# Minibinder mutations against an AAA family ATPase

The target is an AAA family ATPase from the FCB group.

Target sequence: MGRVREVIITSGIPGAGKSTWIRKNTNPYMTEVFSADTYFFNSNGRYHFDPSKLGEAHSSCLKNYTIRLLQLHNDSRPSGDITLVVDNTNTSAWEIAPYYSLAQAFNIPVRIVRIIAKPETAFSRNIHGVEKEKIQKMADRIEANPLPPFWNVVEVPAGE

Starting binder: NEKEEEIIEILEEFLEKLQGFKKKKKIDDDDKEKLIDIVVDFLTELINKMSPEPDFDEDFFEEVEPLLLKILKLFFKVYKKKRKK

Predicted complex (target, then binder):
């Protein structure tokens, strides 16, 4: 018995529109979002990216997701009403696999929502100050490394 | 090949850590915290070994993914072992 309705794993370069998609397509009162970006917000709410801390940021995100998934899945209260969202760039299958496989192992519905955006458009929308060359490199990685065909993947055009 | 042997070793080390908890009659809150750290460290080590490799191949991923699922299901059985209604 569990409270988790589904897990959604977003995928896309910075500025692709992942946060917008989440706001439009999930119920904020019944949705919990996990992101490595959370690690880089300071106490006054300002975002400060530190590439030397990427490992810690992603490990922290995975740990927080795992703790919460286990808590909700083992909760005896009736519901199946909580959506968990993993909101990271998720450019490769190996970045996604821990989140996807944990959900699958607990028989929780899981889908990947990959938001397709041109690098130029994504860079112009990028509120976290990610360099254009890095955004292009992430886009190239997505193009070169298709996700496994046995995963539930939905590709969404970002528009514009 | 060497990559497969390294992944198998990572899987085997995780399974060995789980065996210590399988032997326990019940899993308390401290045990649950340790089990969470163990599974996160395992998954992080696996990602770090695999993600930067330019020789990643889809066939190897398709071989590993079912093993990962089996091992995570075992982890879950150990994690919830004392819960009965």
């Amino acid at each position: 018995m569990g409270r988790v309705r589904e897990v959604i794993i977003t995928s896309g370069i910075p500025g692709a529109g992942k946060s917008t998609w989440i706001r439009k397509n999930t119920n904020p009162y019944m949705t919990e979002v996990f992101s490595a970006d959370t690690y880089f917000f300071n106490s006054n709410g300002r975002y400060h990216f530190d590439p030397s801390k990427l490992g810690e940021a992603h490990s922290s995100c995975l740990k927080n997701y795992t703790i919460r998934l286990l808590q909700l899945h083992n909760d005896s209260r009736p519901s199946g009403d909580i959506t968990l969202v993993v909101d990271n760039t998720n450019t490769s299958a190996w970045e996604i696999a821990p989140y996807y496989s944990l959900a699958q192992a607990f028989n929780i519905p899981v889908r990947i929502v990959r938001i397709i955006a041109k690098p130029e458009t994504a860079f112009s929308r990028n509120i976290h100050g990610v360099e254009k060359e890095k955004i292009q490199k992430m886009a190239d990685r997505i193009e070169a490394n298709p996700l496994p065909p046995f995963w539930n993947v939905v590709e969404v055009p970002a528009g514009e | 090949n060497e990559k497969e042997e390294e992944i198998i070793e990572i899987l085997e080390e995780f399974l060995e850590k789980l065996q210590g908890f399988k032997k326990k009659k019940k899993i308390d809150d401290d045990d649950k915290e340790k089990l969470i750290d163990i599974v996160v460290d395992f998954l992080t080590e696996l990602i770090n070994k695999m993600s930067p490799e330019p020789d990643f191949d889809e066939d190897f991923f398709e071989e590993v993914e079912p093993l990962l699922l089996k091992i995570l299901k075992l982890f879950f059985k150990v994690y919830k072992k004392k819960r009965k209604k």

All structures and effects on binding here are computational predictions, not measurements.

## The face of binder helix 3

The first trial, L72E, is predicted to weaken binding greatly. Binder L72 rests against target S101 and L102, whereas the glutamate variant cannot be placed reliably. Burying a charge beside a leucine is the likely cost.

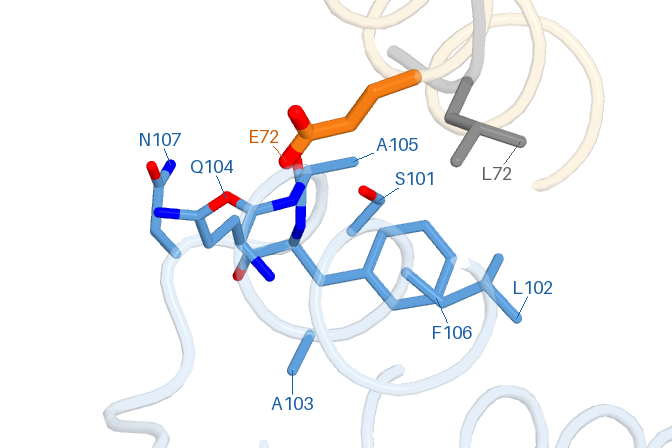
L72E overlaid on the earlier pose near target S101, L102 and A105, with the old side chain gray, the new one orange and target residues blue. In every panel, a dashed line is a polar contact in that particular model; some don't hold up in repeat predictions, and the text doesn't count them.

With F61V, predicted affinity decreases sharply. The binder's ring lies among target A93, W94, A97, P148, F150 and W151. Valine keeps no consistent contact, and binder V64 also loses W94. Hydrophobicity alone seems insufficient without the reach to fill this aromatic pocket.

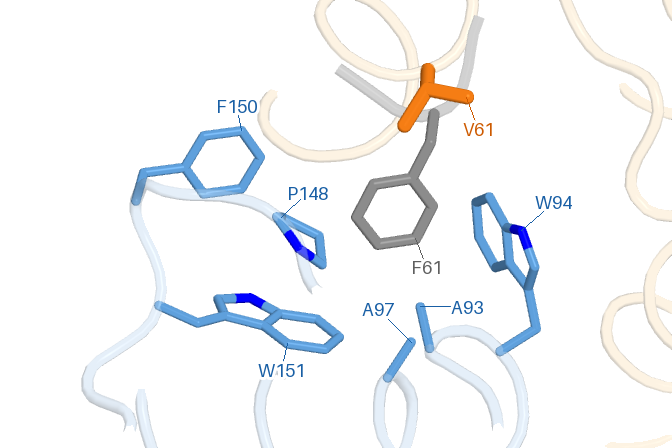
F61V with target W94, P148, F150 and W151.

Together, L46A and L72Q are predicted to be very damaging. L46, in binder helix 2, had touched target W94, and L72 had covered S101 and L102; the variant has no dependable placement. Either the shortened side chain or the polar amide could be responsible.

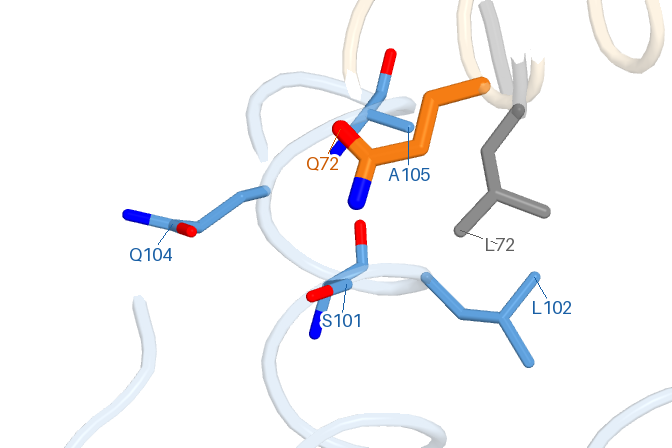
L72Q overlaid on the earlier pose near target S101, L102, Q104 and A105.

L68F is predicted to weaken binding. The binder's leucine meets target S101, while phenylalanine meets A97 instead. A rigid ring may fit less well against these small side chains. The starting binder remains the working design.

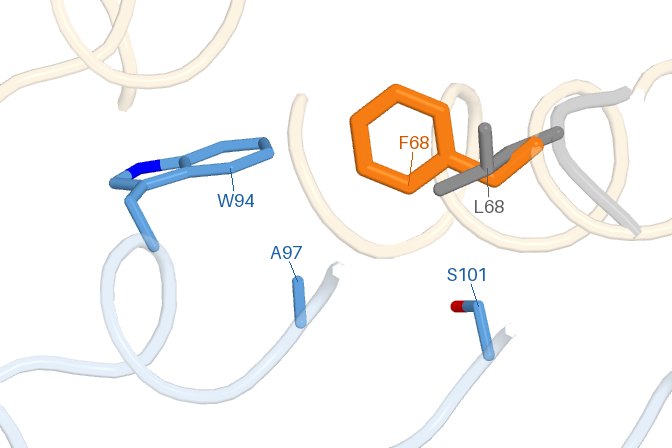
L68F with target W94, A97 and S101.

F76I is predicted to strengthen binding and enters the working design. Phenylalanine touches target L70, H73 and F106; isoleucine keeps F106 and trades the others for A105. Binder K80 now lies against target H73 and hydrogen-bonds to it, and binder I36 gains target K63. The smaller side chain plausibly lets its neighbors settle closer.

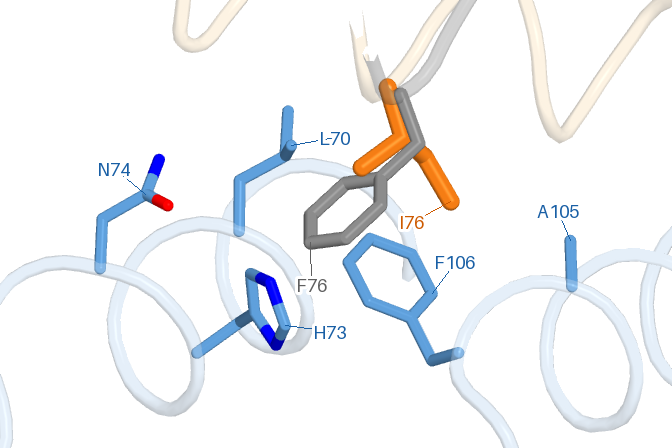
F76I with target L70, H73, A105 and F106.

Predicted affinity decreases with L72Y. Tyrosine retains target S101 and L102 and adds P98, including a backbone hydrogen bond. Binder V40 and F75 gain target S59 and T66, respectively, but binder I36 loses K63, L43 loses L102 and K80 no longer rests against H73. The ring's bulk may disturb more than its hydrogen bond repays.

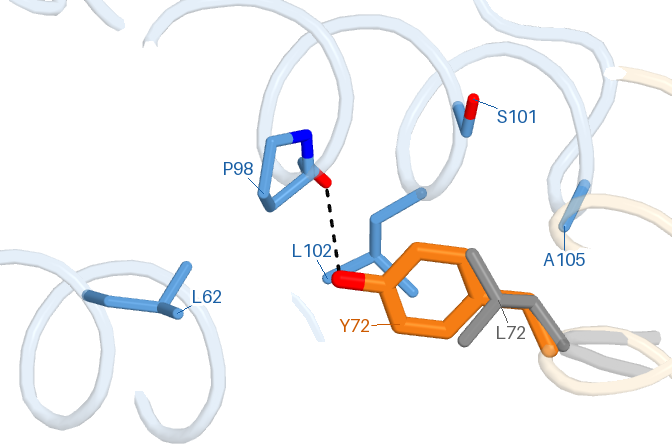
L72Y with target P98, S101 and L102.

## Along binder helix 2

M50P is predicted to be tolerated, with no clear gain, and is not kept. Methionine lies against target W94, which proline only grazes. Binder I7 picks up W94, while binder T44 and I47 reach target S59 and E95, perhaps compensating.

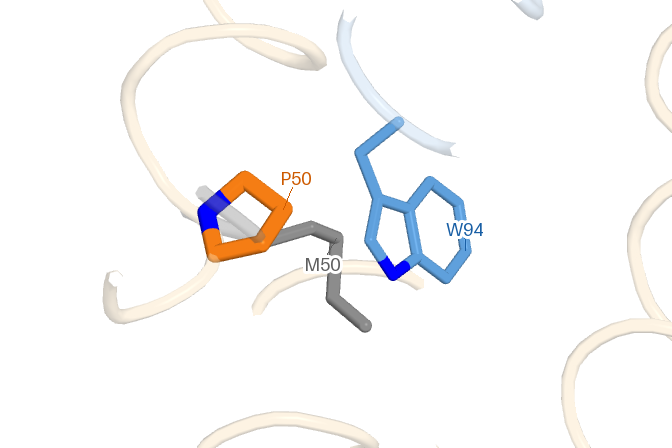
M50P with target W94.

The pair I36F and P54Q is predicted to weaken binding severely. At binder position 36, phenylalanine keeps target I67 and L70 but exchanges K63 for T66. In the binder's loop, glutamine loses proline's faint contact with target N145. Binder I47 gains target L62, but binder D37 loses its salt bridge to K63, and L43 and L46 lose L102 and W94. The ring may displace helix 2, though the loop mutation could also contribute.

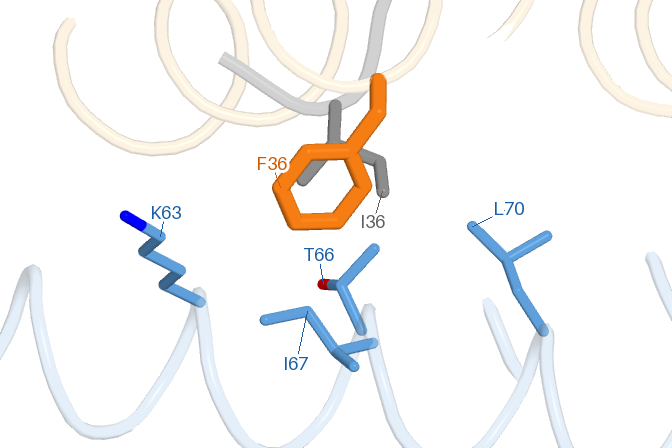
I36F with target K63, T66, I67 and L70.

Combining M50F with E62K in helix 3 is predicted to be advantageous, and both join F76I in the working design. Each position keeps its target partner, W94 for 50 and F150 for 62. Binder I47 gains target E95, while binder L46 loses W94. A ring may suit the tryptophan, and lysine's long chain may suit F150, but neither mutation is tested alone.

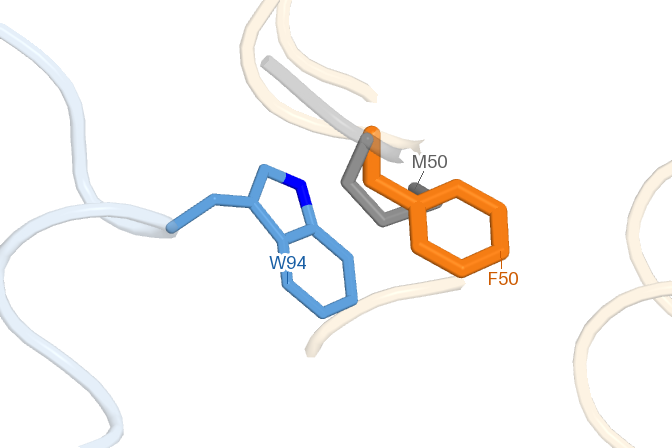
M50F with target W94.

## The middle of binder helix 3

V64Y leaves predicted affinity about unchanged and is not adopted. Valine touches target W94, whereas tyrosine finds no lasting partner. Binder F56, L68 and F75 also lose target W94, A97 and L70, respectively. The contacts do not explain why these losses cost so little.

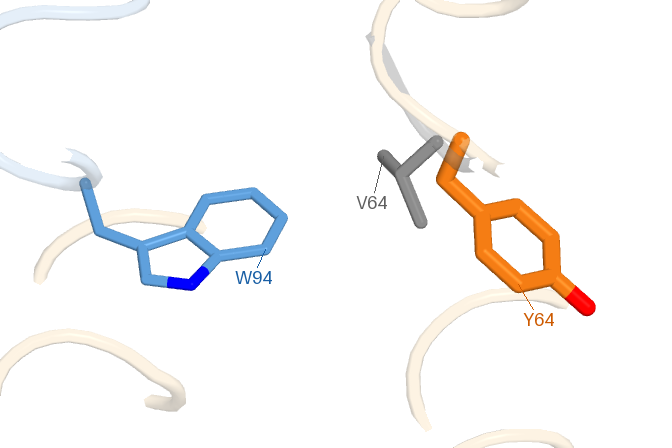
V64Y with target W94.

L69F is predicted to be damaging. Both side chains meet target Q104 and A105, and binder K73 even gains a hydrogen bond to the A105 backbone. The ring may fit awkwardly, but the contacts show no clear cause.

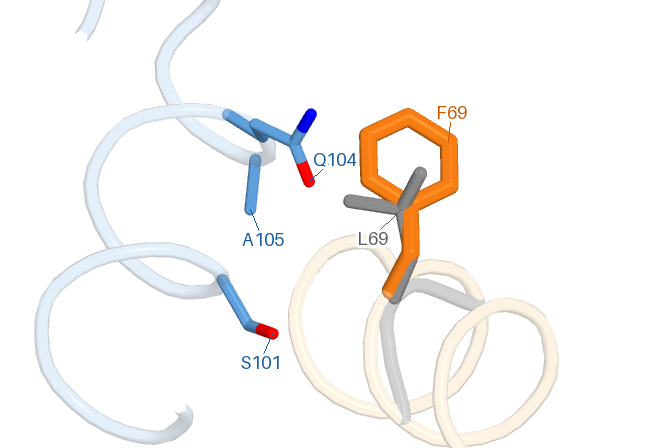
L69F with target S101, Q104 and A105.

L72M is predicted to be tolerated, without improvement, so leucine stays. Methionine preserves the contacts with target S101 and L102. Taken with the glutamate, glutamine and tyrosine variants, this suggests a preference for a medium-sized nonpolar side chain.

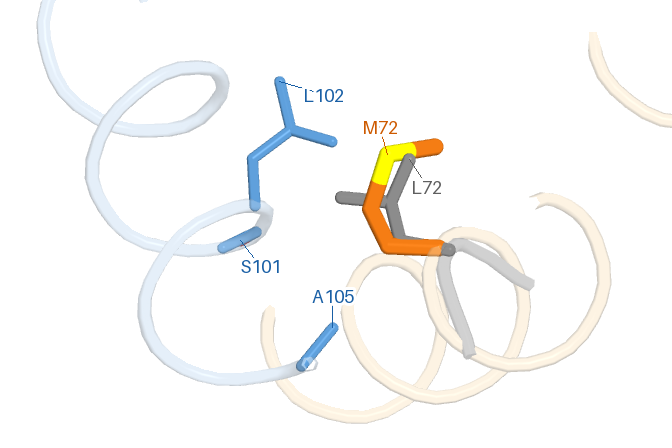
L72M with target S101, L102 and A105.

## Binder helix 2 against target L62 and K63

For L43P, predicted affinity decreases steeply. Leucine spans target L62, P98 and L102; proline misses L102. Binder I47 loses target P98, and binder F56 loses A93 and its backbone hydrogen bond to N145. New binder-to-target contacts (I7 to W94, V40 to S59 and a salt bridge from E33 to K63) do not compensate. Proline lacks a backbone amide hydrogen and probably distorts the helix here.

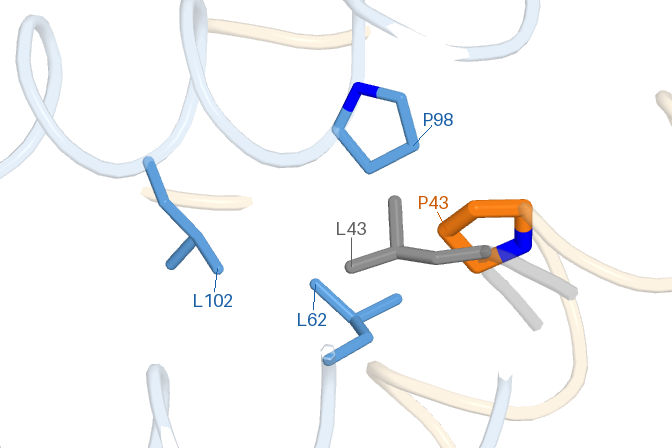
L43P with target L62, P98 and L102.

D37F is predicted to be highly damaging. The binder's aspartate forms a salt bridge with target K63, and with phenylalanine no trustworthy binding arrangement emerges. Losing the charge pair is a likely cause, possibly compounded by bulk.

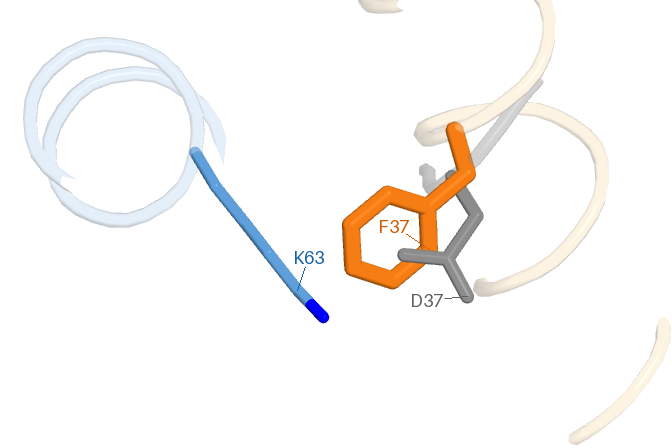
D37F overlaid on the earlier pose beside target K63.

## Binder helix 3 from target F150 to H73

E65Q with K80N is predicted to be roughly neutral, and neither is kept. Glutamine retains glutamate's contact with target F150 and adds hydrogen bonds to S101 and Q104. Asparagine gives up lysine's contact and hydrogen bond with target H73, bonding to N74 instead. Binder S51 gains a hydrogen bond to target R141, while binder L68 loses A97. Gains and losses may cancel.

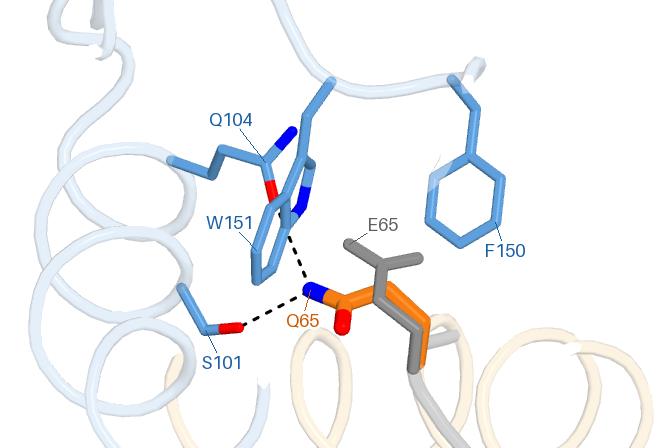
E65Q with target S101, Q104 and F150.

F61E with K73P is predicted to weaken binding drastically. Glutamate abandons the pocket of target W94, A97, P148, F150 and W151, and proline loses lysine's contact with target A105. The binder shifts: V40 trades target L62 for T66, and I36 and I47 lose K63 and E95. Both a charge facing an aromatic pocket and a proline within a helix are plausible causes.

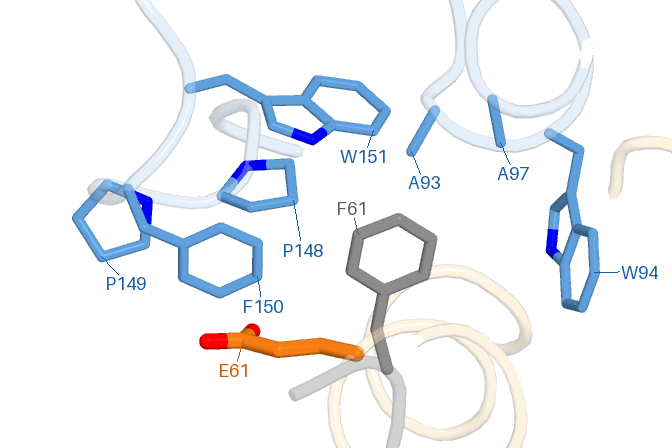
F61E with target W94, A97, P148, F150 and W151.

## The complete interface

The best design carries M50F, E62K and F76I. Its interface is confidently modelled, and it is predicted to bind much more strongly than the starting binder.

Final binder: NEKEEEIIEILEEFLEKLQGFKKKKKIDDDDKEKLIDIVVDFLTELINKFSPEPDFDEDFFKEVEPLLLKILKLFIKVYKKKRKK

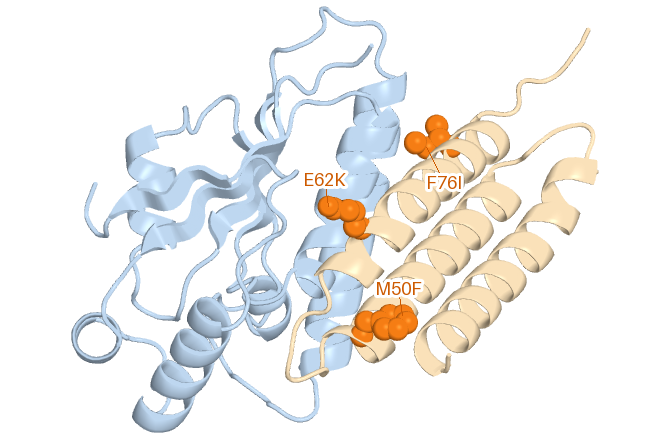
The final complex, with the target pale blue, the binder pale orange and side chains that differ from the start as orange spheres.

The predictions favor a largely hydrophobic face across binder helices 2 and 3. They favor a large aromatic side chain at binder position 61, filling the pocket between target W94, F150 and W151, and an acidic one at 37, paired with target K63. Leucine or methionine suits 72, against target S101 and L102. Leucine is preferred to the alternatives tried at 43, 68 and 69, and isoleucine to phenylalanine at 76, beside target A105 and F106. F50 and K62 are favored as a pair, while positions 50 and 64 each tolerate a quite different side chain.

The predictions argue against shrinking F61, putting a charge at 72, removing the acid at 37, placing proline at 43, or forcing rings into 68, 69 and 72. Evidence against the mutations at 36, 46, 54 and 73 comes only from combinations. Overall, this target appears to reward well-fitted side chains more than extra bulk or added hydrogen bonds.